# Shaping a minibinder against YbeY

A phenylalanine on a strand of the target, endoribonuclease YbeY from an Acidimicrobiaceae bacterium, offers its ring to both a helix and a strand of this 90-residue minibinder.

Target sequence: MAAATSGAVVHAFDERSQPPPGRDGLRTERWAGLAAAVLRDEGVRRGELGLRFVDPGAMSELNSSHMGSAGPTDVLAFPIDGAGDSVHLPEQIPLLGDVVVCPAYAAEQAPEHAGGGHDGSLGDELALLVVHGVLHVLGYDHQSDADAEMMQARERQLLAAHYRRR

Starting binder: GKEAWIEFLAEHLARAASRMMETNGLEDSDIDRVIDHYVKKYGRRVYIYSRKPLIEGGLAIVELTDEEIRRLKKLIREKLKELIEEARRR

A model of the two together, with the target as the first chain:
């Protein structure tokens, strides 16, 4: 749908081979909606973002090739164009990047992140990881303490604005 | 290591290129121009972010050699042609 629906588009894919906890659906539309809301609030008017949910094996293959450790992790973010002033072919729609989430690993980590409004559930953890990943695609980082505090503050704002527990 | 990453990146960029070509009505004669654009922009240095702090700061930067860039282009072309053929089969 055209100009009235202009804005960044999130393509969500559940690439896991095993069913998630609970019913058989990850409800990828919920997470795509959250990612899209983050993009809007960050001022992204055009572009495509991939949001992928993978099993620990697939995540481990990606993670072990670059991060210096064996095993999976909870999220990886791959900026492509990001939010920058990248030069594009005249016909090109910006390709913002991809966020890859491993829900099984996230479920293991979620209790350790309880606090500050996070209830330790997988749902809250997935919401945090989606927001975190999208912000990284857009160029936020946390290499310094100041950058980390800024990014975390923005994460809290975006979650407060756009994420609701069931 | 890097080979799994190069394959992942090739699929990622091929899908991006396929969508861009389809959206804009580009033809097979444009394939190499499109591939060259994406590889020039992203093939030299790729940023990877992780929330888990297994690596200091959760950031890894991958740089590809000229040989790896040539391999990346070849893989993108192969995957892009597969995507185009799939779209034509319906």
């Amino acid at each position: 749908m055209a100009a009235a629906t202009s804005g960044a588009v999130v393509h969500a894919f559940d690439e896991r081979s095993q069913p998630p906890p609970g019913r058989d659906g990850l409800r990828t539309e919920r997470w795509a909606g959250l990612a899209a809301a983050v993009l809007r609030d960050e001022g992204v008017r055009r572009g495509e973002l991939g949001l992928r949910f993978v099993d620990p094996g697939a995540m481990s293959e990606l993670n072990s090739s670059h991060m210096g450790s064996a095993g999976p992790t909870d999220v990886l973010a791959f900026p492509i164009d990001g939010a920058g002033d990248s030069v594009h072919l005249p016909e090109q729609i910006p390709l913002l990047g991809d966020v890859v989430v491993c829900p099984a690993y996230a479920a293991e980590q979620a209790p350790e992140h309880a606090g500050g409004g996070h209830d330790g559930s997988l749902g809250d953890e997935l919401a945090l990881l989606v927001v975190h990943g999208v912000l990284h695609v857009l160029g936020y980082d946390h290499q310094s303490d100041a950058d980390a505090e800024m990014m975390q503050a923005r994460e809290r704002q975006l979650l407060a604005a756009h994420y609701r527990r069931r | 290591g890097k080979e799994a990453w190069i394959e992942f990146l090739a699929e990622h960029l091929a899908r991006a290129a396929s969508r861009m070509m389809e959206t804009n009505g580009l033809e097979d004669s444009d394939i190499d121009r499109v591939i060259d654009h994406y590889v020039k922009k992203y093939g030299r240095r790729v940023y990877i972010y992780s929330r888990k702090p297994l690596i200091e700061g959760g950031l890894a930067i991958v740089e590809l050699t000229d040989e790896e860039i040539r391999r990346l282009k070849k893989l993108i072309r192969e995957k892009l042609k597969e995507l185009i053929e799939e779209a034509r089969r319906r």

All structures and outcomes here are computed predictions, and none comes from an experiment. Each trial makes one or more replacements in the incumbent, the best binder so far, and is compared with it. Only improvements are carried forward.

## The binder's first strand and its surroundings

What does Lys2→Asn + Tyr49→Glu do? The pair is predicted to weaken binding. Binder Tyr49 pairs its backbone with target Ala77 and rests against target Pro79 and His136, while Lys2, in the first helix, only grazes the target. Losing the aromatic ring is a plausible cause, but the variant has no reliable pose and neither replacement is isolated.

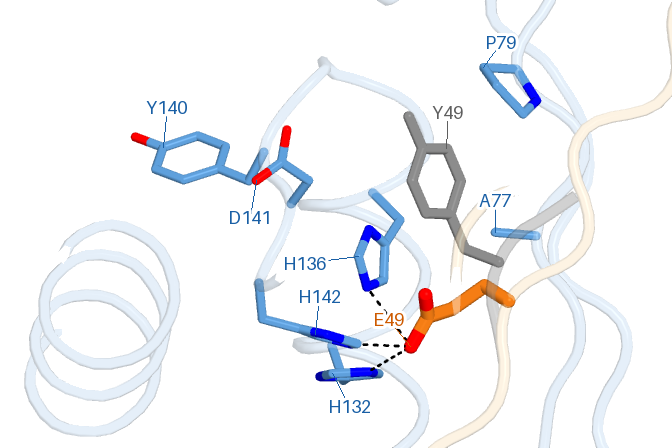
Tyr49→Glu near target Ala77, Pro79 and His136, with the old side chain gray, the new one orange and target residues blue. Dashes in these pictures mark polar contacts in a single prediction; the text goes by what most predictions agree on, which may be fewer bonds.

How does Tyr47→Arg fare on the same strand? Predicted binding is about the same. Both side chains lie against target Pro79, suggesting that arginine's hydrocarbon stem can stand in for the ring.

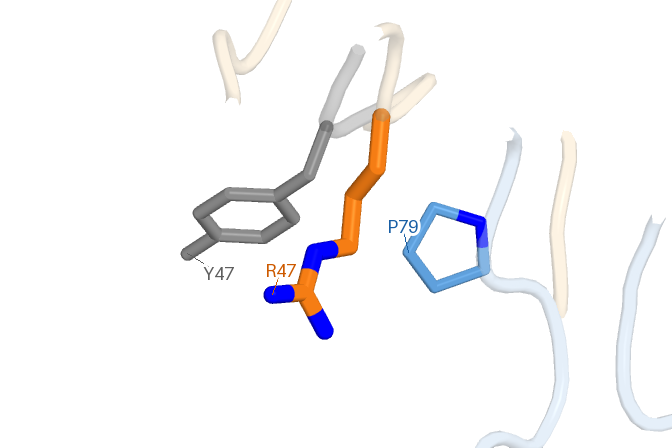
Tyr47→Arg beside target Pro79.

What about Leu54→Lys, in the following loop? It leaves predicted binding essentially unchanged. Leucine hardly reaches target Ser69, whereas lysine forms a salt bridge with target Asp145. Binder Met20 and Arg33 lose contact with target Glu91, which may offset the gain.

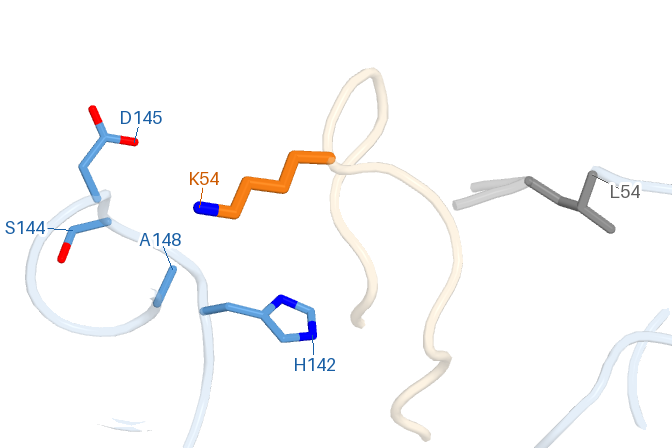
Leu54→Lys near target His142 and Asp145, with the old binder overlaid on the new pose.

What follows from Trp5→Leu + Ile48→Val? Predicted binding holds level, so neither is kept. In the first helix, Trp5 touches target His66 and Phe78, while Leu5 meets target Leu62, Ser65 and Phe78. On the strand, Val48 retains target Phe78 and adds His66. The tie could hide opposing effects.

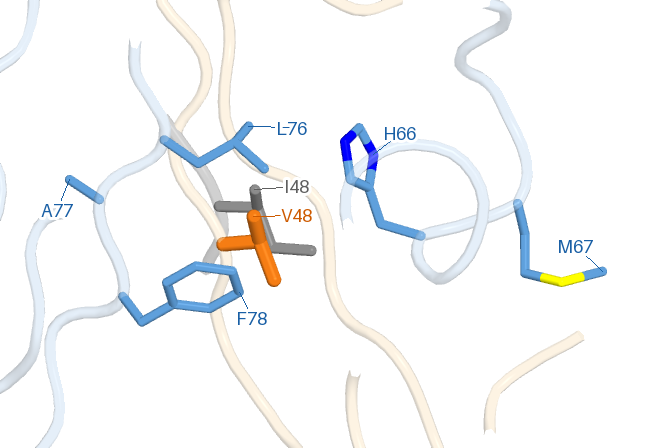
Ile48→Val near target His66, Leu76 and Phe78.

## The binder's helices and the loop arginine

Does Thr23→Ser matter? It makes little difference to predicted binding. This first-helix threonine has no stable target contact, and serine only brushes target Glu91, as fits a peripheral position.

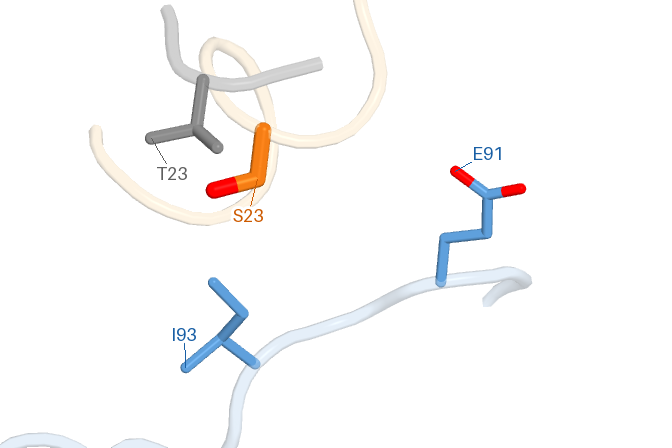
Thr23→Ser near target Glu91 and Ile93.

What happens with Arg19→His, one turn away? This replacement is predicted to impair binding. Binder Arg19 forms a salt bridge with target Glu48, which a shorter, mostly neutral histidine would probably not sustain. The variant cannot be placed with confidence, so its contacts are unknown.

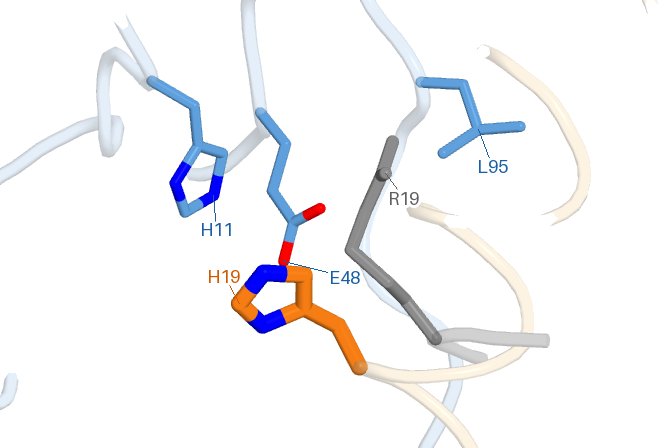
Arg19→His near target His11, Glu48 and Leu95.

How does Tyr42→Trp + Arg51→Lys compare? The variant is predicted to bind more weakly. Tyr42, in the second helix, lies against target Ile80 and hydrogen-bonds to target Asp81. The binder's loop residue Arg51 forms a salt bridge with target Glu125, hydrogen-bonds to target His113 and nestles against target Leu128, Leu129 and His132. Lysine offers fewer hydrogen bonds and tryptophan adds bulk. Either could be responsible, and no dependable pose emerges.

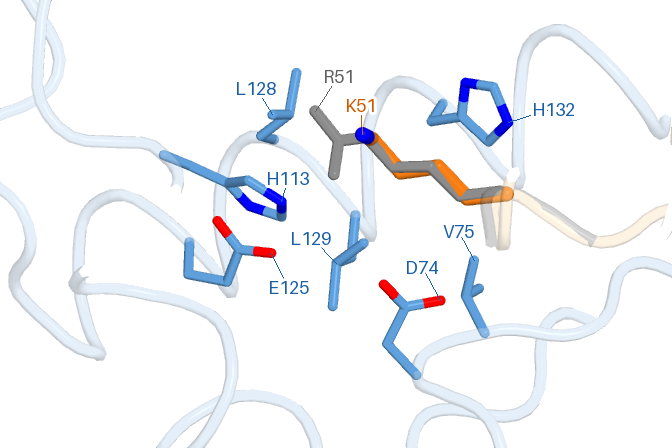
Arg51→Lys among target His113, Glu125, Leu129 and His132.

What is the effect of Met20→Glu? Predicted binding is roughly unchanged, though the pose is uncertain. Binder Met20, in the first helix, touches target Glu91 and Gln92. A new negative charge there might be repelled, so the contacts do not explain the tie.

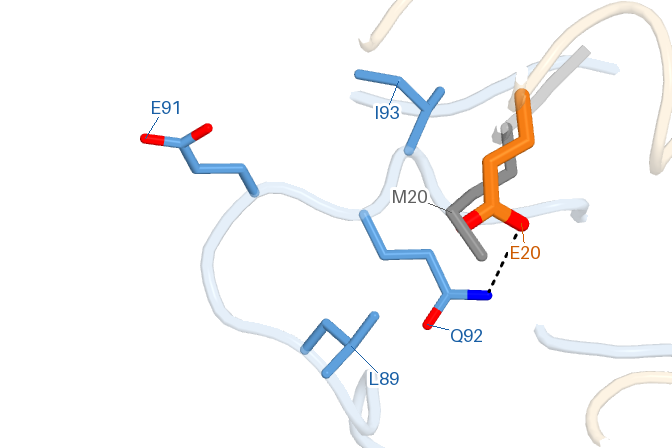
Met20→Glu beside target Glu91 and Gln92.

Where does Lys41→Asn + Tyr42→His lead? Together they are predicted to diminish binding. Both original residues engage target Asp81, Lys41 through a salt bridge, and that lysine also hydrogen-bonds to the backbone of target Val87. Shorter side chains may lose hold of this target loop, but there is no trustworthy pose to confirm it.

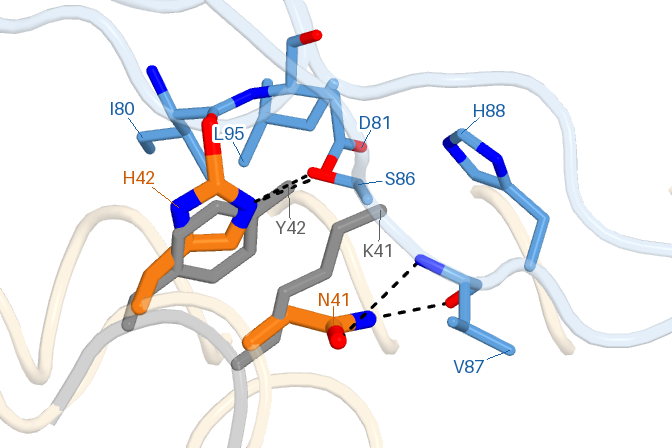
Lys41→Asn + Tyr42→His near target Ile80, Asp81 and Val87.

And Leu13→Lys + Arg51→His? This pair is predicted to weaken binding, and its pose is unresolved. Binder Leu13, in the first helix, makes no lasting target contact, so a charge there might disturb the binder's own fold. Alternatively, histidine may lack the reach and charge that Arg51 brings to target Glu125.

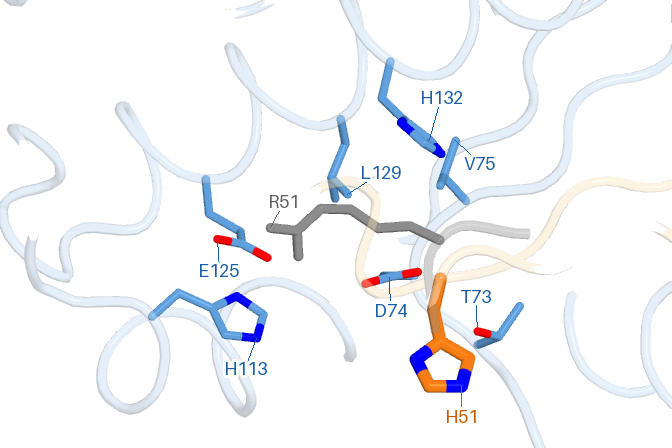
Arg51→His near target Asp74, His113, Glu125 and His132.

## The central patch and its edges

What does His12→Met do in the first helix? It is predicted to improve binding, and the variant becomes the incumbent. Both side chains sit against target Ile80 and Asp98, but methionine gives up the hydrogen bond to Asp98. A flexible, nonpolar chain may fit beside the target isoleucine well enough to outweigh that loss.

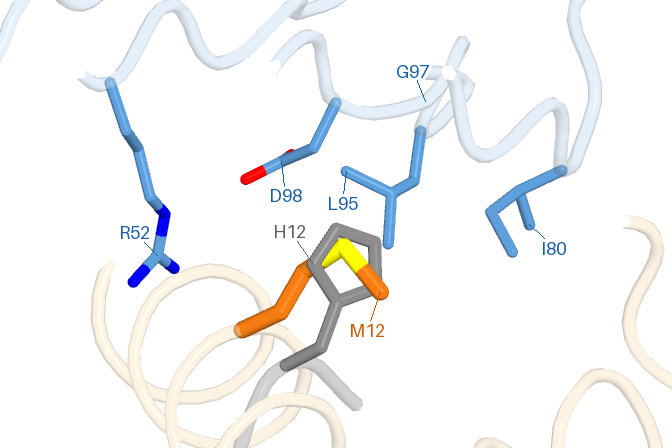
His12→Met against target Ile80 and Asp98.

Does Gly58→Ile change anything? Predicted binding stays about level, and the glycine remains. This binder loop position only skims target Met67 and His142, and isoleucine finds no steady partner, so its added surface seems to go unused.

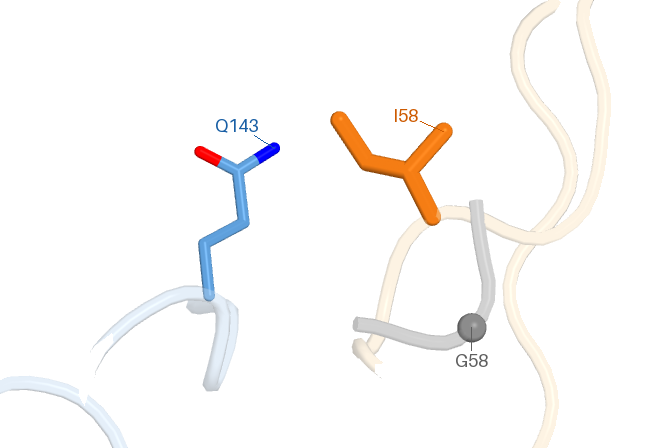
Gly58→Ile near target Gln143, with the old binder overlaid on the new pose.

How does Trp5→Leu fare alone? It is predicted to boost binding greatly and joins Met12 in the incumbent. Contacts shift from target His66 and Phe78 to Leu62 and Ser65, suggesting that a compact nonpolar side chain suits that target helix. The earlier tie involved binder Val48 and His12, either of which could have masked the benefit.

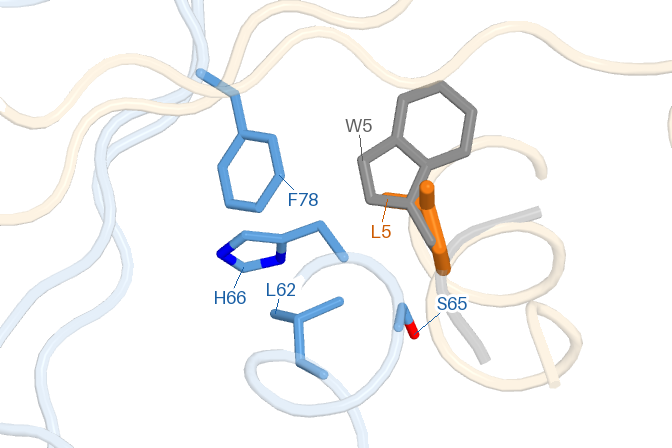
Trp5→Leu among target Leu62, Ser65, His66 and Phe78.

What comes of Arg15→Gln + Tyr42→Leu? The variant is predicted to bind far more tightly, and both replacements are carried forward. In the first helix, Arg15 sits close to the like charge of target Arg52. Glutamine hydrogen-bonds to that arginine instead, while keeping contact with target Phe13.

Leu42 gives up tyrosine's hydrogen bonds to target Asp81 and Gln92 and scarcely reaches target Ile80, but binder Lys41 now settles against Ile80 and Asp81. Relief of repulsion is an appealing explanation, although this trial cannot divide the credit.

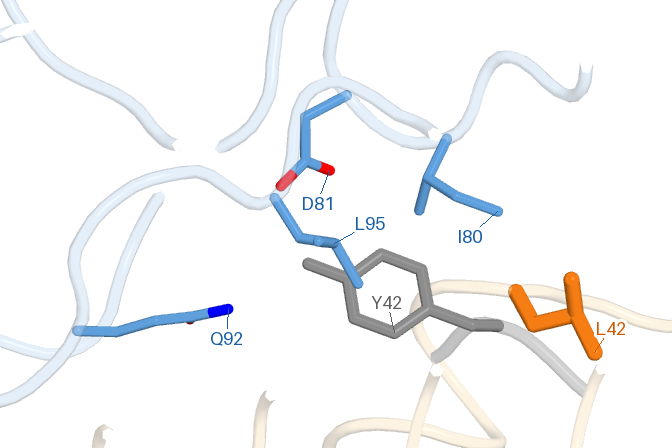
Tyr42→Leu near target Ile80, Asp81 and Gln92.

What about Arg19→Leu + Val46→Ile? The combination is predicted to impair binding, so the incumbent stands. Leu19 still touches target Glu48 but loses the salt bridge, along with a hydrogen bond to target His11. On the binder's strand, either residue at 46 only grazes target Phe78. The lost charge is the likelier cause, in keeping with Arg19→His.

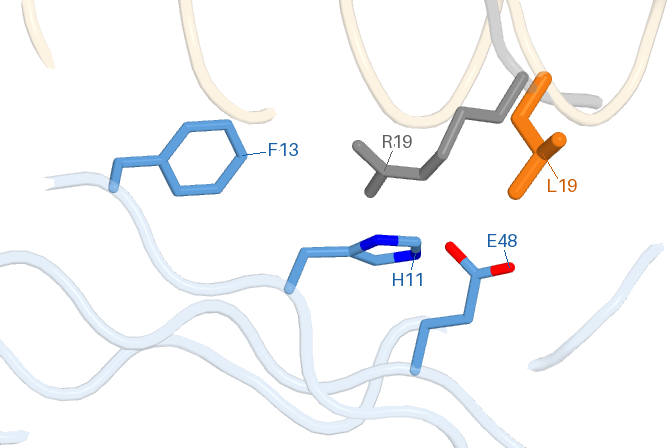
Arg19→Leu near target His11, Phe13 and Glu48.

How does Leu5→Asn + Lys52→Val turn out? It is predicted to diminish binding and is set aside. Asn5 trades nonpolar contact with target Leu62 for hydrogen bonds to that residue's backbone and to target His66. Binder loop position 52 stays at the fringe of target Thr73 and Asp74. The new bonds may not repay the cost of stripping water from asparagine, though Val52 could also contribute.

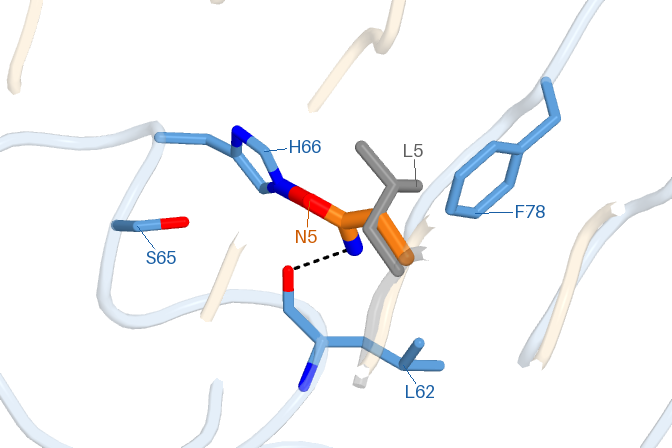
Leu5→Asn near target Leu62 and His66.

What does Leu5→Trp do in this incumbent? The reversal is predicted to weaken binding sharply, so leucine stays. Tryptophan keeps contact with target Leu62 and adds Phe78, so the contacts alone do not explain the drop. Its bulk may seat the helix less comfortably.

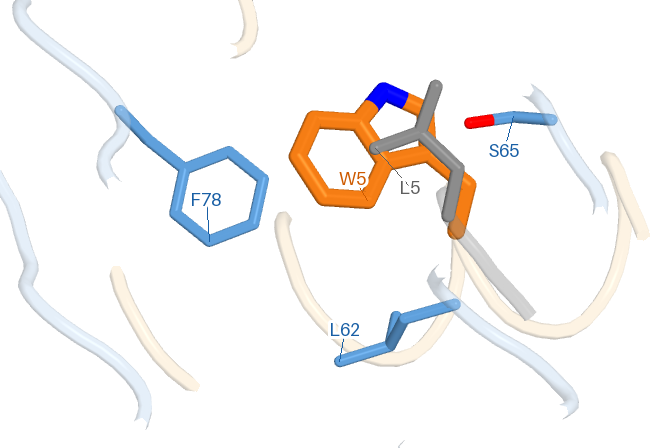
Leu5→Trp beside target Leu62, Ser65 and Phe78.

## The whole interface

The best design overall carries Trp5→Leu + His12→Met + Arg15→Gln + Tyr42→Leu. It is predicted to bind far more tightly than the start, with a confidently modelled interface.

Final binder: GKEALIEFLAEMLAQAASRMMETNGLEDSDIDRVIDHYVKKLGRRVYIYSRKPLIEGGLAIVELTDEEIRRLKKLIREKLKELIEEARRR

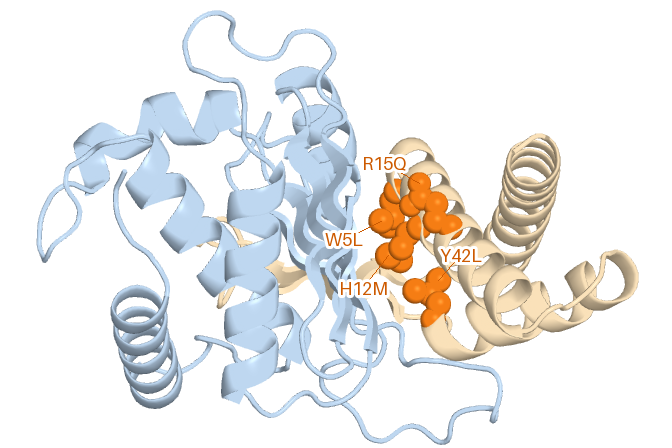
The final complex, with the target pale blue, the binder pale orange and side chains that differ from the start as orange spheres.

Against this target, the predictions favor a first helix with a nonpolar face: Leu5 against target Leu62, Phe8 against target Phe78 and Val100, and Met12 against target Ile80. Further along, they favor a positive Arg19 opposite target Glu48, and a neutral Gln15 beside target Arg52, tested only together with Leu42.

Elsewhere, the favored design keeps binder Lys41 paired with target Asp81, the aromatic Tyr49 alongside target Ala77 and Pro79, and Arg51 bridging target Asp74 and Glu125. Support for these three comes from their contacts and from paired replacements, so it is less direct. Binder positions 23, 47, 54 and 58 tolerate the replacements tried without predicted gain.

The predictions argue against tryptophan at binder position 5 and against removing the charge at 19. More tentatively, they disfavor a polar residue at 5, a positive charge at 15, and shorter side chains at 41, 49 and 51.